The surface covered by this nanobody lay on a helix-turn-helix domain from Pseudomonadota. It took in parts of several helices, a stretch of beta strand and nearby loops, offering a mix of hydrophobic side chains, charges and exposed backbone.

Target sequence: MNTIQASKLFESLSSPIRLAIFQQLTAAGSTGMIAGDLAKQLNLAPNNVSFHLKSLLHSGLVRVVQEGRHMRYFAELDLMMALTHFLTQNCCSQTGESCQ

Starting nanobody: QVQLQESGGGLVQPGGSLTLSCAASGYTFSDYAMGWFRQAPGKENEGVAAIYPGSGYETYADSVKGRFTISRDNAKDTVYLRMNSLKPEDTAIYYCASPLGGGLRRGTYRYWGQGTQVTVSS

The two are predicted to dock like this:
Amino acid sequence: MNTIQASKLFESLSSPIRLAIFQQLTAAGSTGMIAGDLAKQLNLAPNNVSFHLKSLLHSGLVRVVQEGRHMRYFAELDLMMALTHFLTQNCCSQTGESCQ
Amino acid sequence: QVQLQESGGGLVQPGGSLTLSCAASGYTFSDYAMGWFRQAPGKENEGVAAIYPGSGYETYADSVKGRFTISRDNAKDTVYLRMNSLKPEDTAIYYCASPLGGGLRRGTYRYWGQGTQVTVSS
Repeated sequence: MNTIQASKLFESLSSPIRLAIFQQLTAAGSTGMIAGDLAKQLNLAPNNVSFHLKSLLHSGLVRVVQEGRHMRYFAELDLMMALTHFLTQNCCSQTGESCQ
Repeated sequence: QVQLQESGGGLVQPGGSLTLSCAASGYTFSDYAMGWFRQAPGKENEGVAAIYPGSGYETYADSVKGRFTISRDNAKDTVYLRMNSLKPEDTAIYYCASPLGGGLRRGTYRYWGQGTQVTVSS
């Protein structure tokens, strides 16, 4: 991962609403959530949640699967872990201390 | 409606190179991850490489890291797999896949191409 790629991911997460949606999806894990349940959980209008889900989907931080008449959303944890690693990859390398 | 068409497969000697292409249509290509998968005779389908939308972050199977490069051209709705230093164990039918997922997990991909044969033989 390079600085340009990481910057685009941070831009997508720069909204308190998108951060809250993302945290809900990480907590849901492999179960995921439909947009209606996200709206209820966050006390937001459904259209507001859908708008922010589109932004997260475009960034690649969220994926979606169609389940009959519903769209189920998931966090892309592998991409998030890559971003976390990018931020921390050099934090302890110069001191010889382990990062935990 | 969604269509994926692979091309660029063929016969190549060990150490050789090929570039596969996958033309996509019927959806907003730039909003979705694209993946390459392969199936060798008698083996399970495995993830090879994937590229995420937006950031363009790439992920690879360990067996191809440093040899294969995935890329995409959103203006042409096309994803590429440049394969260098090919080995006989790379012999397989290669499939591109989209949309609805990212990474190397095949279950996150809904649409699949017909496949293109790559044969690495002396």

Numbering runs sequentially along each chain, without an antibody scheme. Every structure and effect on binding below came from a prediction model, so treat them as informed guesses rather than measurements. Each variant was made from the best design at that point, called the parent sequence.

## Variant 1: L100Y

L100 in the binder's CDR3 had no contacts to assign, because the starting nanobody could not be placed reliably on the target. The L100Y substitution was predicted to enhance affinity greatly, and the variant became the parent sequence. The tyrosine lay against target V64, V65 and M71. Its broad ring probably gave the loop a foothold on the strands that leucine could not provide.

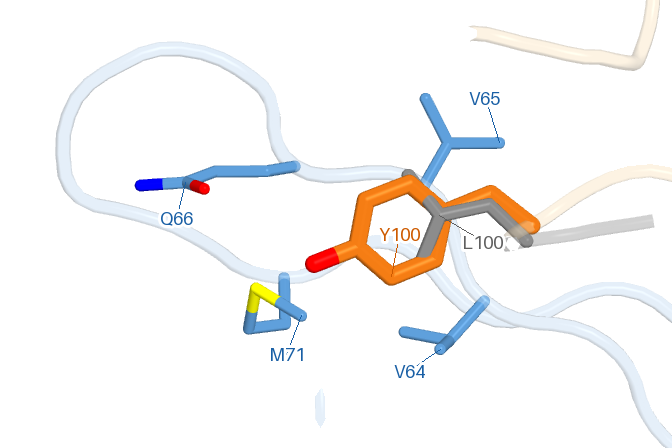
L100Y beside target V64, V65, Q66 and M71, with the old side chain gray, the new one orange and target residues blue. The close-ups each come from a single predicted structure, whose polar contacts are dashed; the text counts only contacts that most of the models share.

## Variant 2: Y52M

In CDR2, Y52 rested against target E76 and L79. Compared with the parent sequence, Y52M came out worse in the prediction and was dropped. Methionine only grazed target G60, suggesting that a flexible chain could not span the patch the ring had covered.

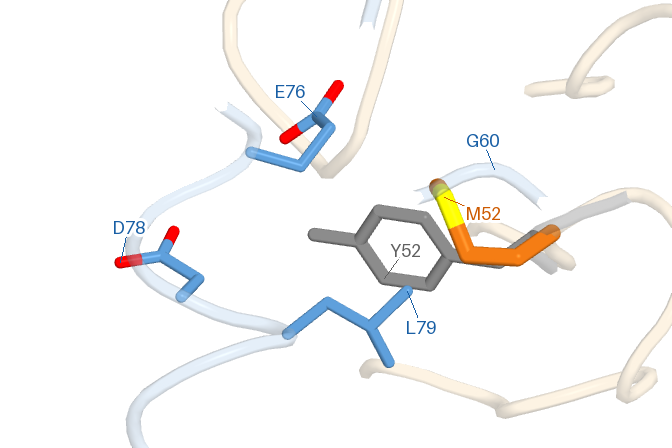
Y52M with target G60, E76, D78 and L79.

## Variant 3: S55L

S55, also in CDR2, touched Q5 and L9 on the target's first helix. The S55L variant's affinity was estimated to be far lower than that of the parent sequence. The model no longer settled on a binding position, perhaps because leucine was too bulky for the space beside the helix.

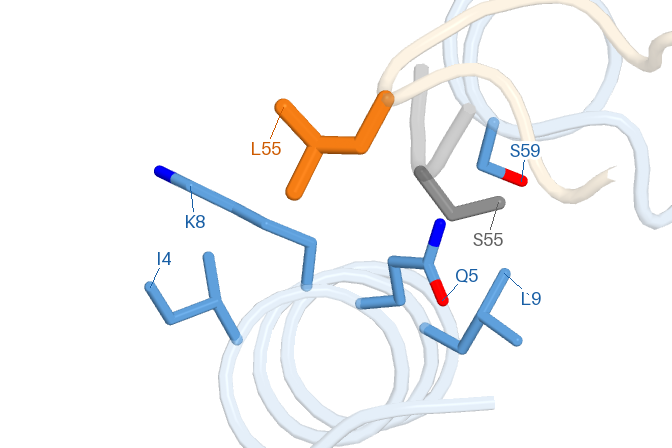
S55L among target I4, Q5, K8, L9 and S59.

## Variant 4: S55T, Y100A and T108G

Before these changes, binder S55 touched target Q5 and L9, Y100 covered V64, V65 and M71, and T108 in CDR3 leaned on R63. Together the substitutions were predicted to reduce affinity, and they were discarded. No dependable complex emerged. Stripping two CDR3 side chains from the strand was a plausible cause, although the three effects could not be separated.

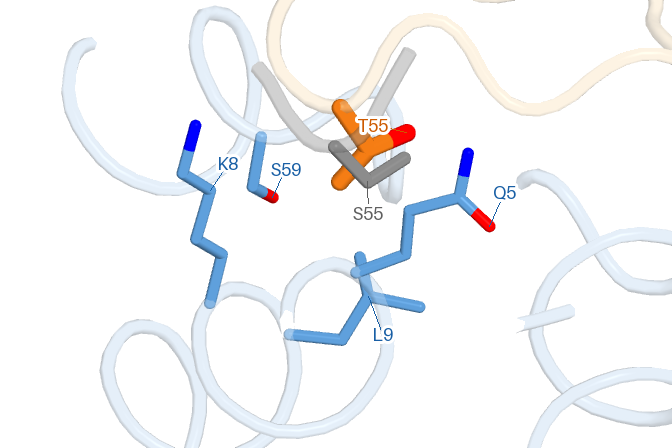
S55T near target Q5, K8, L9 and S59.

## Variant 5: Y52N, P53K and Y100H

Binder Y52 contacted target E76 and L79, its CDR2 neighbor P53 sat against G60, and Y100 lay on the strands. Against the parent sequence, the computed result for this trio was far worse. The nanobody's placement became uncertain, so contacts could not identify a culprit. Disturbing both binding loops at once may have left too little to anchor it.

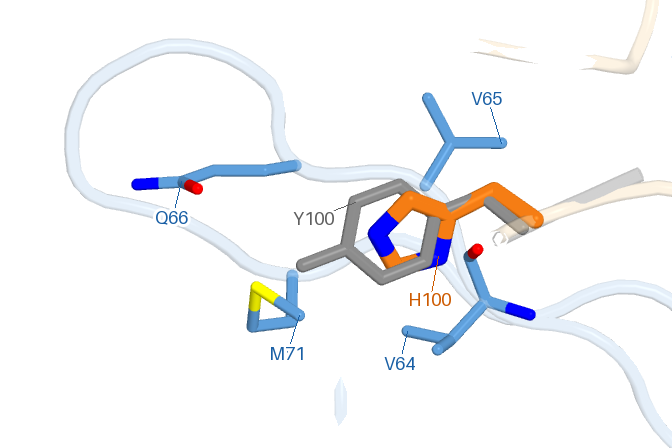
Y100H, with the variant laid onto the earlier design's pose, beside target V64, V65, Q66 and M71.

## Variant 6: P53Q

Binder P53 touched G60 in a target loop. The P53Q variant's affinity was estimated to be higher, and it took over as the parent sequence. Glutamine kept the G60 contact and hydrogen-bonded to the backbone of target L57. Elsewhere, binder D31 met target L57, Y52 gained a hydrogen bond to target E76, and the Y100 backbone gained one to target R63. Proline cannot donate a hydrogen bond and restricts its backbone, so both the new amide and a freer loop may have helped.

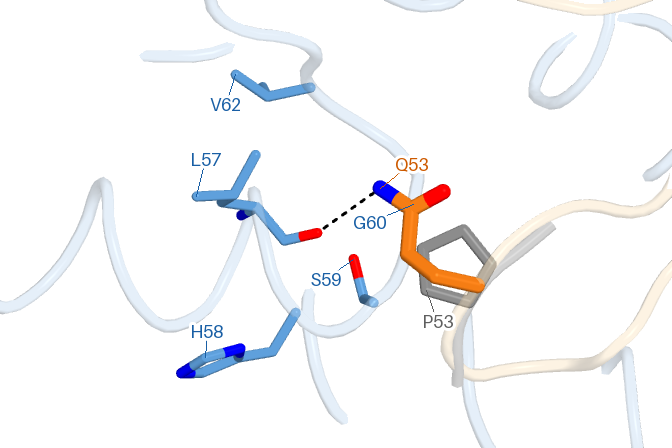
P53Q with target L57, H58, S59, G60 and V62.

## Variant 7: S55T

Binder S55, still against target Q5 and L9, was this time changed to threonine alone. The substitution was predicted to be about neutral for affinity, and the parent sequence stayed. T55 kept both contacts and hydrogen-bonded to Q5 through its backbone. However, binder G56 lost its own backbone bond to Q5, and D31 left target L57. The extra methyl group apparently fitted, with gains and losses roughly cancelling.

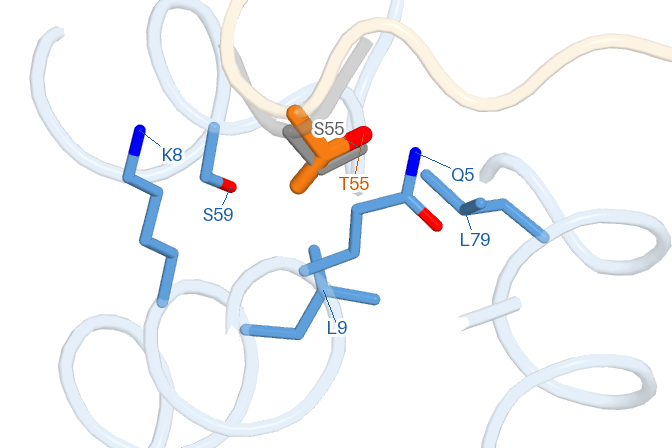
S55T beside target Q5, K8, L9, S59 and L79.

## Variant 8: G54T

G54 in CDR2 only brushed target K8, H58 and S59. Set against the parent sequence, G54T was computed to be roughly equivalent and was not kept. Threonine nestled against target H58, hydrogen-bonding to its backbone and side chain, while binder Y57 reached target Q5. Losses elsewhere probably offset this: binder D31 and Y32 parted from target L57 and V64, and R110 lost its bond to the target Q66 backbone.

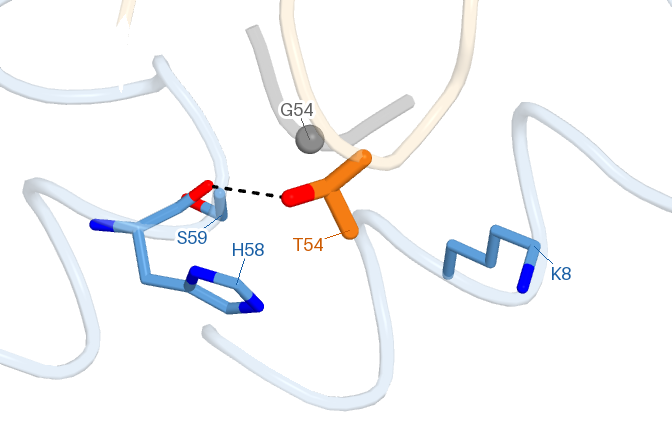
G54T with target K8, H58 and S59.

## Variant 9: Q53L

Binder Q53 hydrogen-bonded to the target L57 backbone and touched G60. The Q53L variant's affinity was estimated to be far below that of the parent sequence. Leucine found no consistent partner, and the links from binder D31, Y100 and R110 to target L57, R63 and Q66 disappeared. Since leucine is similar in size to glutamine, the polar amide was probably what suited this exposed backbone.

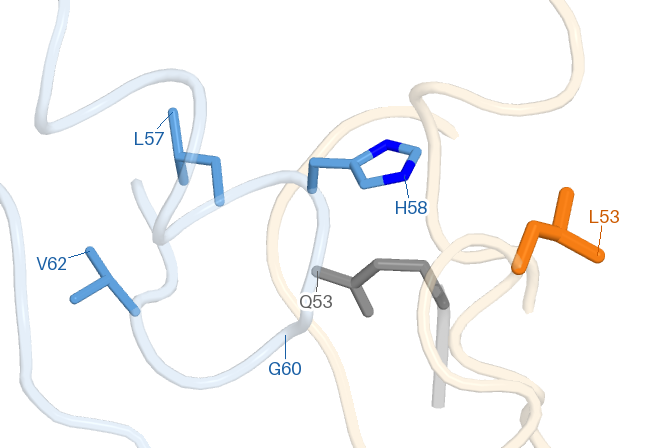
Q53L near target L57, H58, G60 and V62.

## Variant 10: Y100K, G101L and T108S

All three changes fell in CDR3. Y100 lay on target V64 and V65 with a backbone hydrogen bond to R63, which binder G101 and T108 touched only lightly. The substitutions were predicted to reduce affinity sharply, and the model gave no trustworthy arrangement. Losing the ring, putting lysine near the positive R63, or crowding a glycine position could each have contributed.

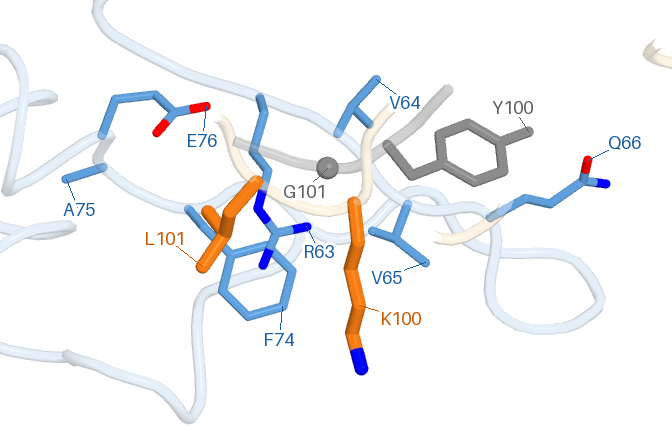
Y100K and G101L with target R63, V64, V65, Q66, F74, A75 and E76.

## Variant 11: G54T, S55T and P99W

Binder G54 skimmed target K8, H58 and S59, S55 touched Q5 and L9, and P99 in CDR3 had no lasting contact. Relative to the parent sequence, this combination was predicted to bind better, and all three changes were carried forward.

W99 lay against target V64 and hydrogen-bonded to its backbone. T54 contacted target K8, bonded to it through the binder backbone, and also bonded to the H58 backbone. T55 retained the Q5 and L9 contacts and added a backbone bond to Q5. Binder Y100 and R105 picked up target L57 and R63, and the G102 backbone bonded to target E76. In exchange, binder D31, Y32 and Q53 lost their packing with target L57, V64 and G60.

Each threonine had been neutral alone, which made tryptophan a tempting explanation. But P99W was never tested by itself, and the changes may have worked together.

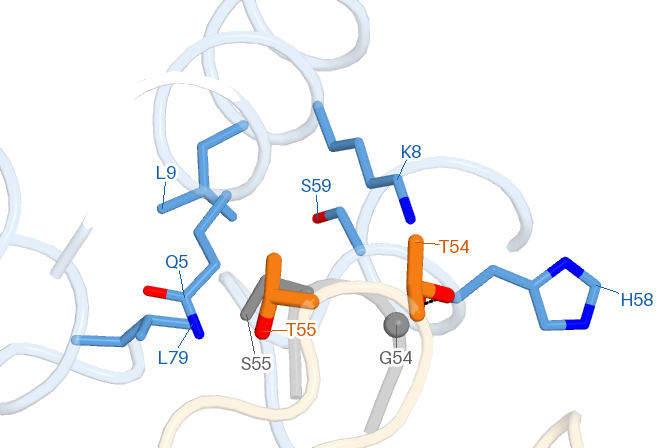
S55T and G54T among target Q5, K8, L9, H58, S59 and L79.

## Variant 12: T55L

Binder T55 sat against target Q5 and L9, with its backbone bonded to Q5. The T55L variant's affinity was estimated to be much lower than that of the new parent sequence. Leucine preserved those interactions and even reached target L79, while binder Y57 gained Q5. Next door, however, T54 lost its packing with target K8 and its bond to the H58 backbone. As with S55L, the larger side chain may have displaced the loop.

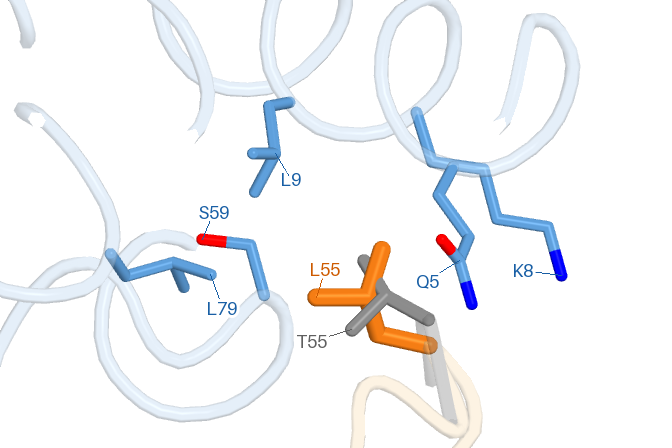
T55L beside target Q5, K8, L9, S59 and L79.

## Variant 13: Y52N

Binder Y52 hydrogen-bonded to target E76 and lay across E76 and L79. The Y52N substitution was predicted to reduce affinity greatly. Asparagine bonded instead to the backbone of target H58 and S59. Binder G56, Y100 and G101 found new interactions with target Q5, H58 and L57, but Q53 and T55 lost their bonds to L57 and Q5, and T54 its packing with K8. The shorter side chain seemed to rearrange CDR2 without replacing what the ring had supplied.

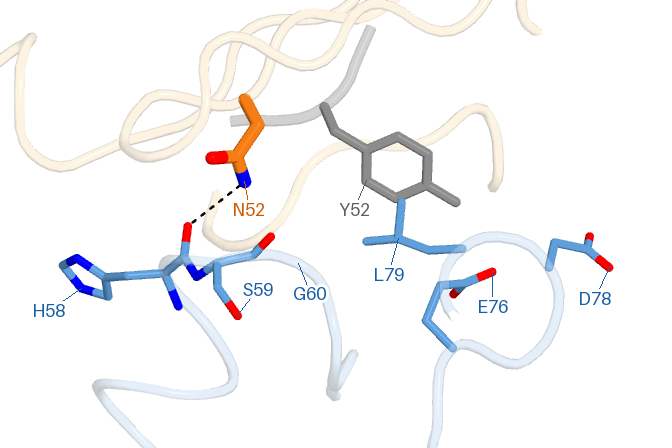
Y52N with target H58, S59, G60, E76, D78 and L79.

## Variant 14: Y57G

Y57 in CDR2 covered a hydrophobic patch formed by target M1, L79 and A82. Next to the parent sequence, Y57G fared far worse in the prediction. No well-defined complex remained. Glycine removed the whole side chain and added flexibility, so the loop probably lost both packing and shape.

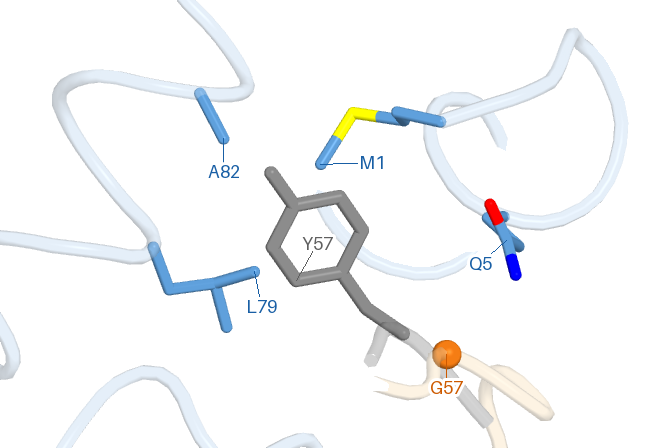
Y57G near target M1, Q5, L79 and A82.

## Variant 15: Y52L

This change put leucine in place of binder Y52, the partner of target E76 and L79. The variant's affinity was estimated to be far lower than that of the parent sequence. Leucine touched target G60 and L79 but missed E76, and binder G102 also lost its bond to E76. Hydrophobic contact alone appeared insufficient, since methionine, asparagine and leucine had all given up this glutamate.

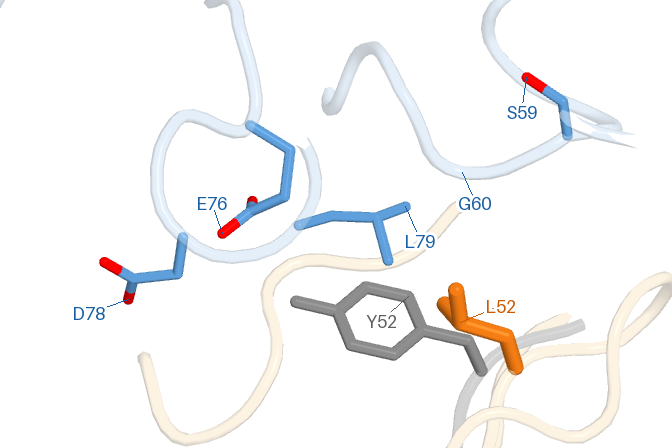
Y52L with target S59, G60, E76, D78 and L79.

## Variant 16: G102K

G102 in CDR3 hydrogen-bonded through its backbone to target E76. The G102K substitution was predicted to weaken binding severely and was not kept. Despite its opposite charge, lysine made only glancing contact with E76, and binder R105 no longer rested on target R63. The backbone bond probably depended on a close approach that glycine allowed.

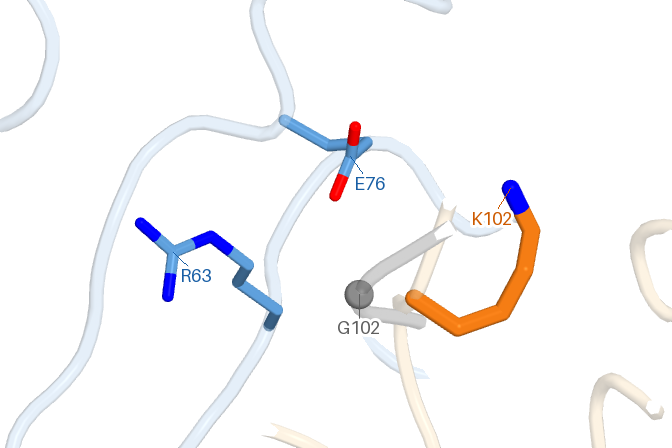
G102K beside target R63 and E76.

## What the predictions favored

The best design was variant 11, carrying P53Q, G54T, S55T, P99W and L100Y. It was predicted to bind far better than the starting nanobody, although confidence in its modelled interface was only moderate.

Final sequence: QVQLQESGGGLVQPGGSLTLSCAASGYTFSDYAMGWFRQAPGKENEGVAAIYQTTGYETYADSVKGRFTISRDNAKDTVYLRMNSLKPEDTAIYYCASWYGGGLRRGTYRYWGQGTQVTVSS

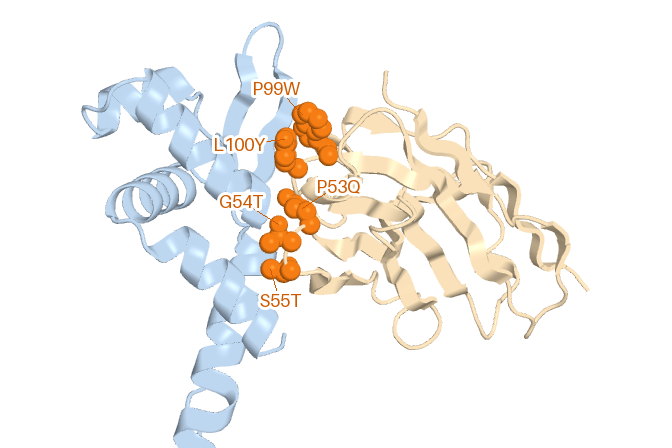
The whole final complex, with the target pale blue, the binder pale orange and side chains that differ from the start as orange spheres.

In CDR2, the predictions favored two tyrosines flanking a run of polar residues. Y52 supplied a ring and a hydrogen bond at target E76 and L79, while Y57 covered target M1, L79 and A82. Between them, the Q53 amide reached the target L57 backbone, and small side chains at 54 and 55 fitted against target Q5, K8, L9 and H58.

In CDR3, they favored an aromatic residue at 100, against target L57 and V64, and glycine at 102 for the backbone bond to E76. W99 also engaged target V64, T108 bonded to R63 and touched V65, and R105 formed salt bridges with E76 and D78 despite lying near the like-charged R63. The separate contributions of those three binder residues were not tested.

The changes to avoid, by these predictions, were removing the CDR2 rings, putting leucine at 53 or 55, and trading the glycine at 102 for lysine, however attractive the nearby negative charge looked.